# Changes to a minibinder against XisI

The target was the XisI protein from Cuspidothrix issatschenkoi.

Target sequence: MDRIETYRNMIRNALKSYLDISYANANIRNRAAFDSESDQYLIISEGWAEKKHLHSCLIHIEIINGKVWIQCDNTEYGVANELMQSGIPKEDIVLGFHEPNVRQYTGFAVA

Starting binder sequence: MSELEKALAEALLERIEEGEDPEELARWLVQGYKAAGEETVSVELLRKVKEAIEEVEDEEEKKEQKERFRELLKVLKELRNERAVEEVLQ

Predicted starting complex, target first:
């Protein structure tokens, strides 16, 4: 299995665990949208708190030029650490929510 | 302050100046600290930004940035940063 396909599997496995999360309000759930043709991996939280529609991105990861970009991470403990524990090297992870000037100091890849 | 924290403080101040939504801004800041393995955001970073806002010359702009900073702190408390926020406000 080539490196990028390995990363795809690691991302899918890491993100699937968020689909099992129960919320106190049973009207809220996480939904996955995984597309390996475009390398877009999303977890969306959607539902209702009484009369208010709740819709937000919990996690957005994409693969760009052989590296794993975290574009959004609203998880409690952070998905970057989970990806590293799965075996994705820190130098192949980009914190896409930071500008390049900040990225150079994080120890993750700049791009 | 570390080079990372200096860069973060500058980026945070620019986003406040540009009027970025305080909720999005809080999440952006927390994401970076979580990726670095930190449980909470830096009190020193928040103080630096607060001090920079106090030095804004245009009184209307200063008022707007202070309000945005206050809303940012409110969201940070909701994101498990109550102690850091309390220390900044002392």
């Amino acid at each position: 299995m080539d490196r990028i396909e390995t990363y795809r599997n690691m991302i899918r496995n890491a993100l699937k665990s968020y689909l099992d999360i129960s919320y106190a309000n049973a009207n809220i759930r996480n939904r996955a949208a995984f597309d390996s043709e475009s390398d877009q991996y999303l977890i969306i939280s959607e539902g209702w708190a009484e009369k208010k529609h709740l819709h937000s991105c919990l996690i957005h990861i994409e693969i760009i030029n052989g590296k794993v970009w975290i574009q959004c991470d609203n998880t409690e403990y952070g998905v970057a650490n989970e990806l590293m524990q799965s075996g994705i090297p820190k130098e192949d992870i980009v914190l896409g929510f930071h500008e390049p000037n900040v990225r150079q100091y994080t120890g993750f890849a700049v791009a | 302050m570390s080079e990372l924290e200096k860069a973060l403080a500058e980026a945070l101040l620019e986003r406040i100046e540009e009027g970025e939504d305080p909720e999005e801004l809080a999440r952006w800041l927390v994401q970076g600290y979580k990726a670095a393995g930190e449980e909470t955001v830096s009190v020193e970073l928040l103080r630096k930004v607060k001090e920079a806002i106090e030095e804004v010359e245009d009184e209307e702009e200063k008022k707007e940035q202070k309000e945005r900073f206050r809303e940012l702190l409110k969201v940070l408390k909701e994101l498990r940063n109550e102690r850091a926020v309390e220390e900044v406000l002392q």

All structures and binding outcomes described here were computed, and none was measured.

Round 1. The starting binder, the first reference, received alanine in place of Leu4, lysine in place of Ala7 and histidine in place of Tyr33. The modelled interface deteriorated. On the binder's first helix, positions 4 and 7 still met target Tyr105, and position 7 also kept target Val102. Position 33, on the second helix, had no lasting target contact in either form. Binder Trp28, however, lost its packing against target Phe97 and His98, suggesting that the changes together disturbed the fit.

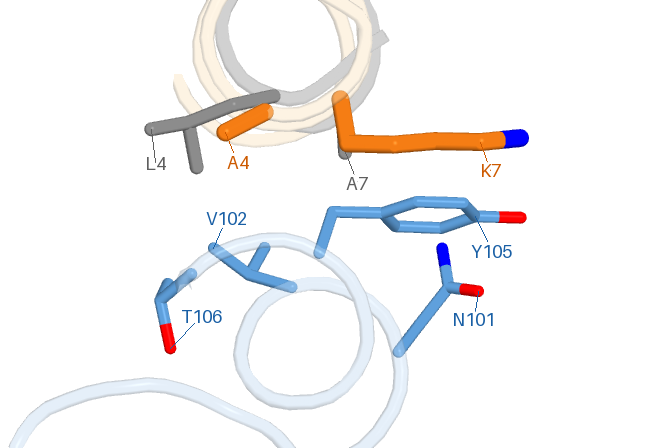
Lysine in place of Ala7 and alanine in place of Leu4, with old side chains gray, new ones orange, and target Asn101, Val102, Tyr105 and Thr106 blue. Throughout, dashed lines are the polar contacts of just the one model drawn; the text follows the consensus of the predictions, so the two can differ.

Round 2. With methionine in place of Glu3, valine in place of Ala7 and histidine in place of Glu14, the modelled interface deteriorated relative to the starting design. Binder Met3 still lay against target Tyr105, but Val7 lost the contact that alanine had made with target Val102. Branched valine may have fitted this helical site poorly. Removing the negative charge near target Glu99 and gaining a hydrogen bond from binder Trp28 to target His98 did not compensate.

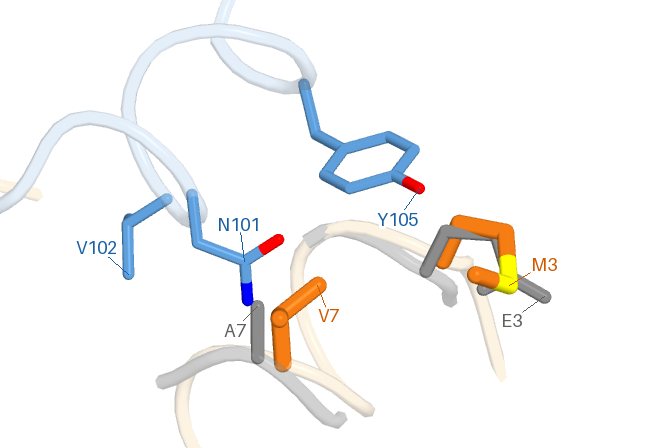
Valine in place of Ala7 and methionine in place of Glu3, beside target Asn101, Val102 and Tyr105.

Round 3. Alanine in place of Glu3, isoleucine in place of Leu8 and leucine in place of Ala35 made the modelled interface deteriorate sharply. Binder Ala35 had nestled against target Leu95 and Phe108, whereas leucine met Gly78, Ala80, Leu95 and Phe97. Binder Ile8 only grazed target Val102. The packing of binder Trp28 against target His98 disappeared, as did the salt bridge from binder Arg80 to target Glu76. Extra bulk at position 35 may have displaced the second helix, although that change was not tested alone.

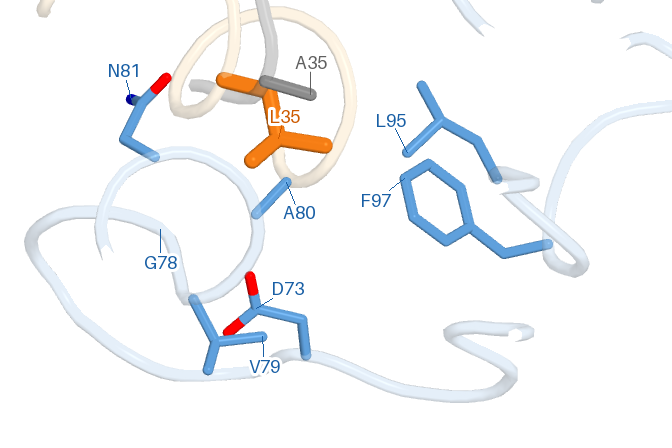
Leucine in place of Ala35, among target residues including Gly78, Ala80, Leu95 and Phe97.

Round 4. The next variant carried serine in place of Ala7, leucine in place of Gln31 and glutamate in place of Lys34. Its modelled interface deteriorated greatly. The binder could not be placed reliably, so only the old contacts offered clues. Binder Gln31 had hydrogen-bonded to the target backbone at Asp73, and Lys34 to the target backbone at Thr75 and Glu76. Leucine's side chain cannot form such bonds, and glutamate would bring a like charge toward target Glu76, so either could have contributed.

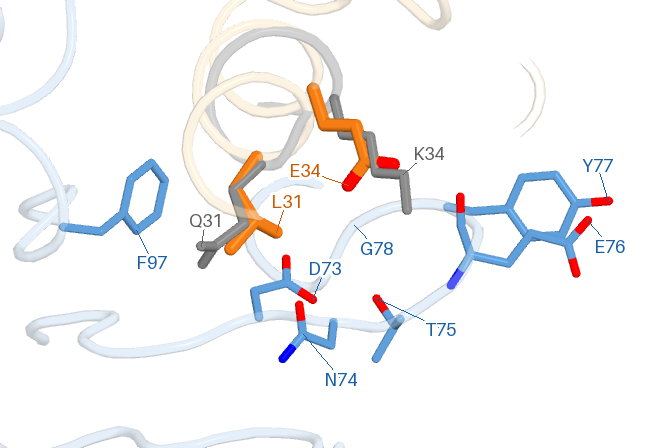
Leucine in place of Gln31 and glutamate in place of Lys34, laid onto the reference pose near target Asp73, Thr75, Glu76 and Phe97.

Round 5. Tyrosine in place of Trp28 improved the modelled interface, and this variant became the reference. From the binder's second helix, tryptophan had rested against target Phe97 and His98 and hydrogen-bonded to the Phe97 backbone. Tyrosine kept the His98 contact and reached target Glu99, both packing against it and forming a hydrogen bond. The gain plausibly came from retaining an aromatic ring while presenting a hydroxyl group, a good partner for a carboxylate.

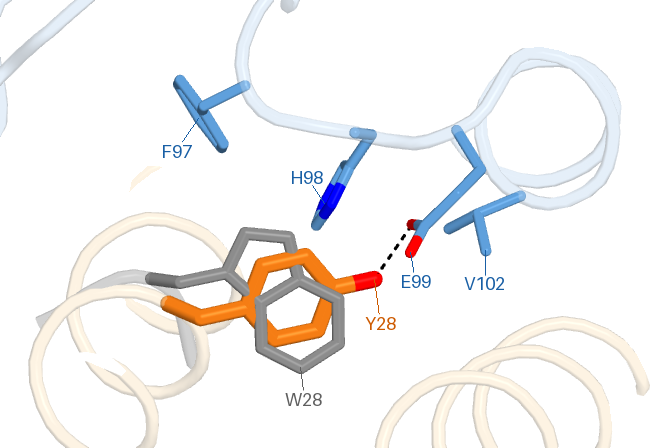
Tyrosine in place of Trp28, with target Phe97, His98, Glu99 and Val102.

Round 6. The Tyr28 reference received valine in place of Leu4, glutamine in place of Arg27 and valine in place of Gln31. A large deterioration of the modelled interface followed. Binder Val4 still touched target Tyr105. Gln27 gained hydrogen bonds to target Asn74, which arginine had only brushed, and to the Asp73 backbone, while binder Lys34 gained contact with target Tyr77. Binder Val31 stayed against target Asp73 and Phe97 but lacked glutamine's backbone hydrogen bond. That loss, or the smaller side chain at position 4, may have outweighed the additions.

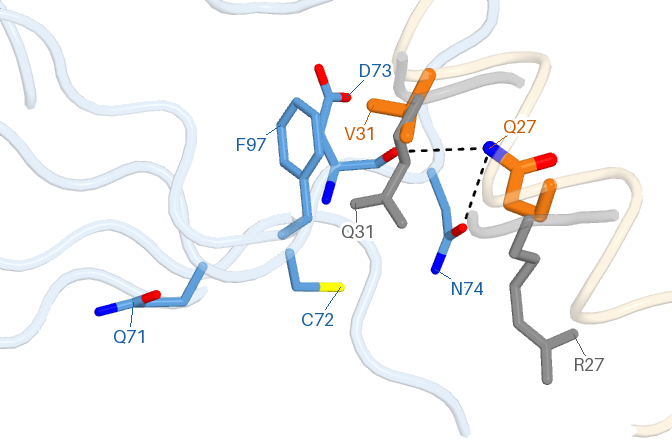
Valine in place of Gln31 and glutamine in place of Arg27, near target Asp73, Asn74 and Phe97.

Round 7. With valine in place of Leu8, isoleucine in place of Arg15 and glycine in place of Ala35, the modelled interface deteriorated severely. No dependable arrangement of the complex emerged. In the reference, binder Leu8 had touched target Val102, Arg15 had formed a salt bridge with target Glu99, and Ala35 had rested on target Leu95. The changes removed that positive charge and trimmed nonpolar surface, and glycine may also have loosened the second helix. Their separate costs could not be distinguished.

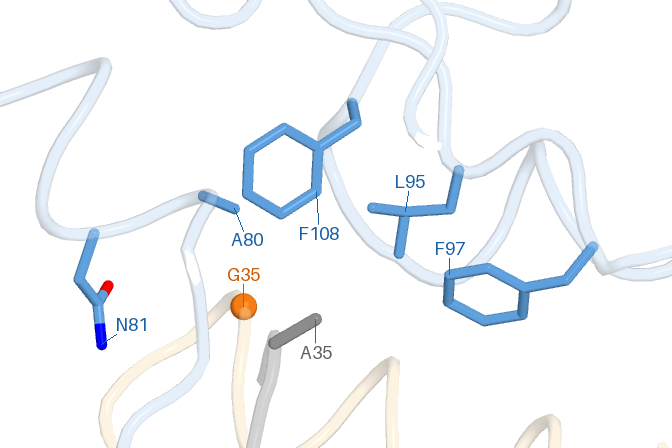
Glycine in place of Ala35, with target Ala80, Asn81, Leu95, Phe97 and Phe108.

Round 8. Phenylalanine in place of Leu4 was tried alone, and the modelled interface deteriorated. Leucine had contacted target Tyr105, and the larger ring reached target Val102 and Thr106 as well. At the same time binder Leu8, one helical turn along, lost its contact with Val102. The ring appeared to have gained its extra surface at the expense of its neighbour's fit.

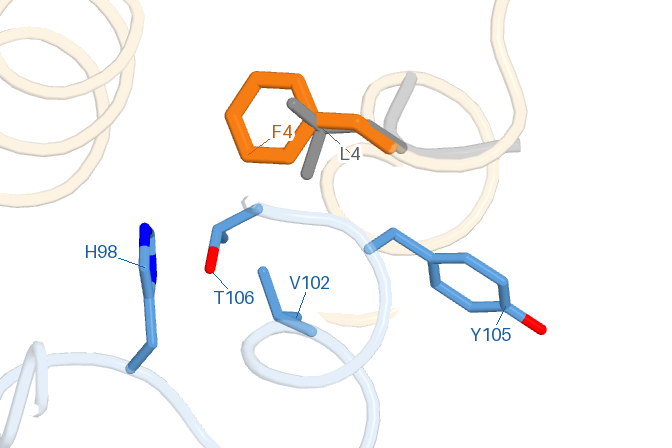
Phenylalanine in place of Leu4, beside target His98, Val102, Tyr105 and Thr106.

Round 9. Arginine in place of Ala7, glutamine in place of Arg27 and glutamate in place of Gln31 were combined. The modelled interface deteriorated steeply, and the binder's position on the target became uncertain. Binder Ala7 had sat against target Val102 and Tyr105, where a long, charged arginine might be hard to accommodate. Glutamate at position 31 had glutamine's shape but no amide to donate a hydrogen bond, and would be expected to repel target Asp73. Both explanations remained tentative.

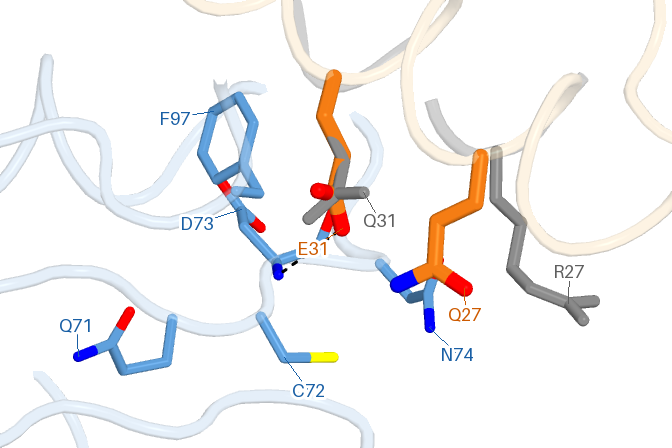
Glutamate in place of Gln31 and glutamine in place of Arg27, near target Asp73, Asn74 and Phe97.

Round 10. Lysine in place of Glu3, glutamine in place of Ala36 and isoleucine in place of Arg80 were combined. The modelled interface improved, and all three joined Tyr28 in the new reference. Binder Lys3 lay against target Tyr105 as glutamate had, and loop position 80 had no persistent target contact just before or after the change. Binder Gln36 formed a hydrogen bond to the backbone of target Thr106, where alanine had made no stable contact. This bond was the most visible explanation, but the round did not isolate it.

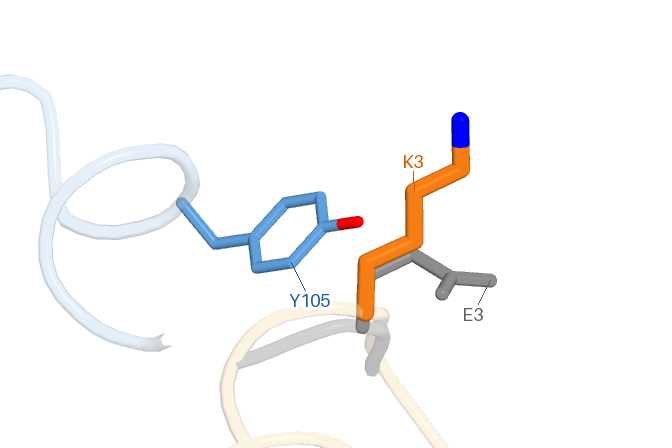
Lysine in place of Glu3, beside target Tyr105.

Round 11. When the new reference received leucine in place of Ala7, the modelled interface deteriorated. Leucine touched the same target residues, Val102 and Tyr105, but contacts shifted elsewhere. Target Glu99 lost its salt bridge with binder Arg15 and both its hydrogen bond and its packing with binder Tyr28. New packing of Tyr28 against target Phe97 and of Gln36 against target Thr106 did not make up the difference. Alanine's small size probably let the first helix sit close to the target.

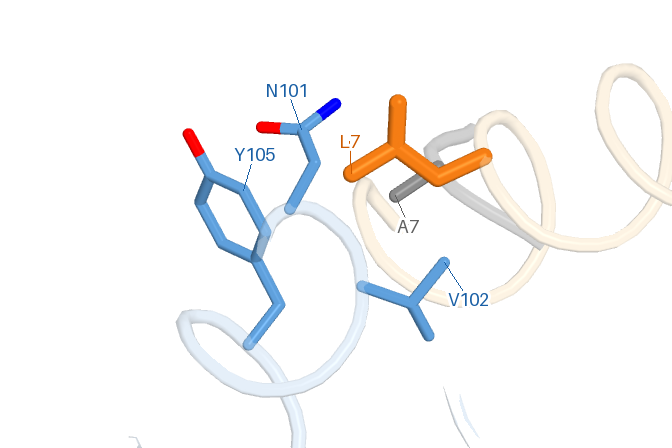
Leucine in place of Ala7, with target Asn101, Val102 and Tyr105.

Round 12. Arginine in place of Glu18, lysine in place of Glu39 and glutamate in place of Lys63 left the modelled interface essentially unchanged, and the reference was kept. These binder positions lay in the first helix, a loop and the fourth helix, respectively. None engaged the target consistently with either charge, which probably explained why the reversals were tolerated.

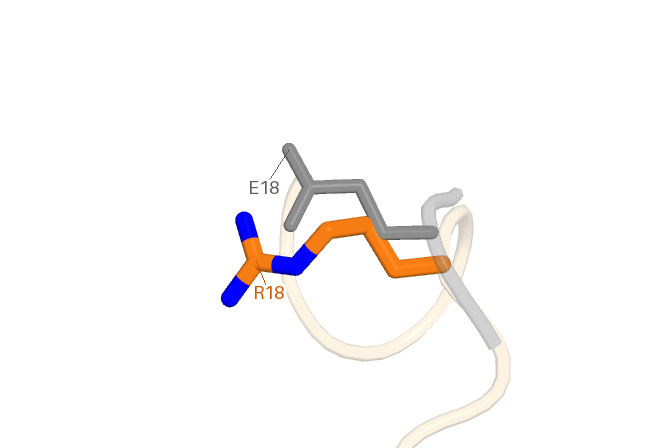
Arginine in place of Glu18, with no target residue near enough to be drawn.

Round 13. The binder was given arginine in place of Lys3, tryptophan in place of Gly32 and leucine in place of Gln36. The modelled interface deteriorated greatly, leaving no trustworthy placement of the binder. Its Gly32 had lightly touched target Phe97 and His98, so there may have been little room for tryptophan. Leucine at position 36 also could not supply glutamine's hydrogen bond to target Thr106. Crowding was a plausible cause, though not a demonstrated one.

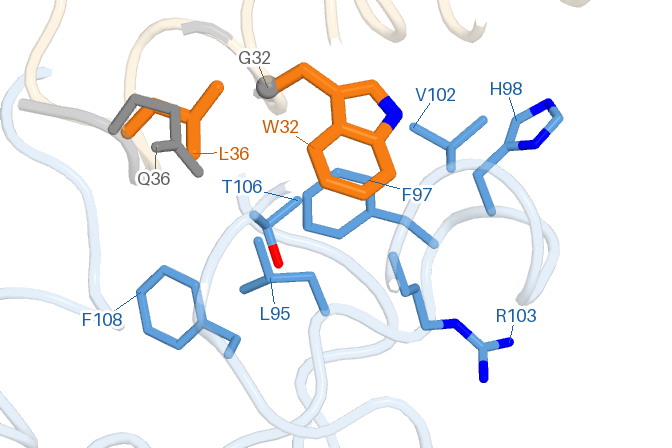
Tryptophan in place of Gly32 and leucine in place of Gln36, among target residues including Phe97, His98, Thr106 and Phe108.

Round 14. With alanine in place of Tyr33 as the only change, the modelled interface deteriorated. Neither residue made sustained contact with the target, so the contacts did not explain the result. Tyrosine may have supported the binder's own fold, an idea also compatible with the histidine variant of round 1.

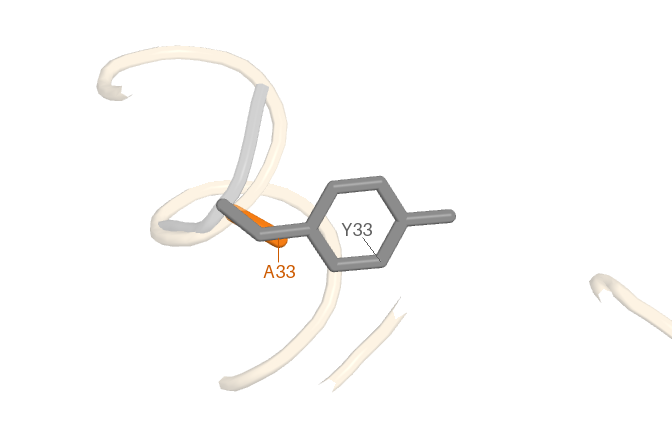
Alanine in place of Tyr33, with no target residue close enough to appear.

Round 15. Aspartate in place of Tyr28 caused the modelled interface to deteriorate. Tyrosine had packed against and hydrogen-bonded to target His98 and Glu99, whereas the short aspartate only skimmed Phe97 and His98. Binder Ala11 now touched target Glu99, but the salt bridge from binder Arg15 was lost and binder Glu14 brought a like charge close. Aspartate apparently lacked the reach and ring surface for this site, and its charge was probably unhelpful near Glu99.

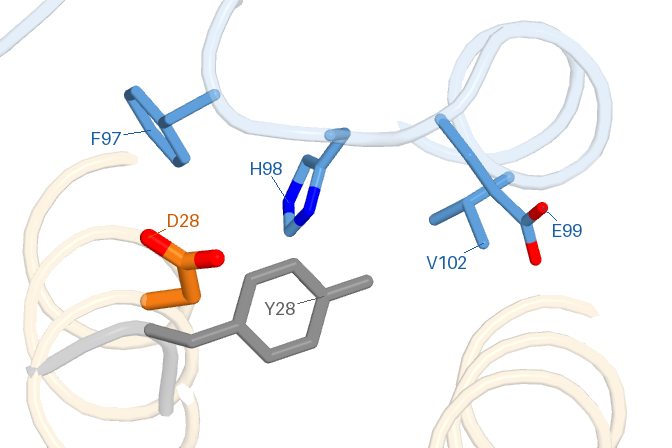
Aspartate in place of Tyr28, with target Phe97, His98, Glu99 and Val102.

Round 16. With glutamate in place of Leu8, aspartate in place of Glu24 and arginine in place of Lys34, the modelled interface held about level, and the changes were not kept. Binder position 8 exchanged target Val102 for His98, while position 24 remained without a regular partner. Binder Arg34 preserved lysine's contacts except the hydrogen bond to the target Glu76 backbone. Binder Tyr28 gained target Phe97, but it and Arg15 lost their hold on target Glu99, which binder Glu14 approached. The contacts did not readily explain the neutral result, which cautioned against treating the Glu99 bonds as indispensable.

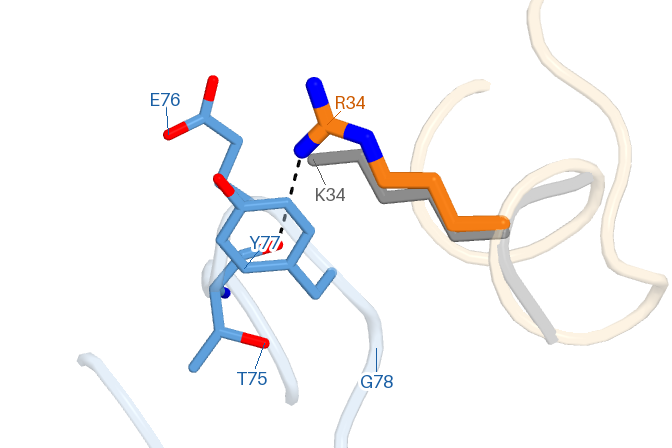
Arginine in place of Lys34, beside target Thr75, Glu76, Tyr77 and Gly78.

The best design overall was the reference established in round 10, with lysine in place of Glu3, tyrosine in place of Trp28, glutamine in place of Ala36 and isoleucine in place of Arg80. Its modelled interface improved on that of the starting design and was predicted with confidence.

Final binder sequence: MSKLEKALAEALLERIEEGEDPEELARYLVQGYKAQGEETVSVELLRKVKEAIEEVEDEEEKKEQKERFRELLKVLKELINERAVEEVLQ

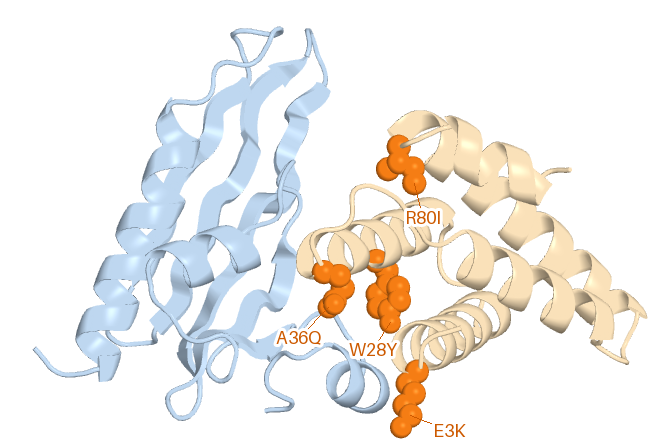
The whole final complex, with the target pale blue, the binder pale orange and the side chains that differ from the start as orange spheres.

The predictions favored a binder that met XisI with two helices. On the first, leucine at position 4 and a small alanine at 7 suited the patch formed by target Val102 and Tyr105, with support from Lys3 and the more replaceable Leu8. On the second, tyrosine at 28 offered a ring and a hydroxyl to target His98 and Glu99, and was the only change to improve the modelled interface by itself. Binder Arg15 complemented Glu99, although one variant lost that pairing without evident cost. The favored design also reached the target backbone with long polar side chains: Gln31 to target Asp73, Lys34 to target Thr75 and Glu76, and Gln36 to target Thr106. Arginine appeared tolerable at 34.

Single changes argued against phenylalanine at binder position 4, leucine at 7, aspartate at 28 and alanine at 33. Combined changes suggested, less directly, keeping glycine at 32 and alanine at 35, and avoiding nonpolar or acidic residues at 31 and an acidic one at 34. Overall, the predictions favored small side chains where the helices lay close to the target, and hydrogen-bond donors where its backbone or Glu99 lay within reach.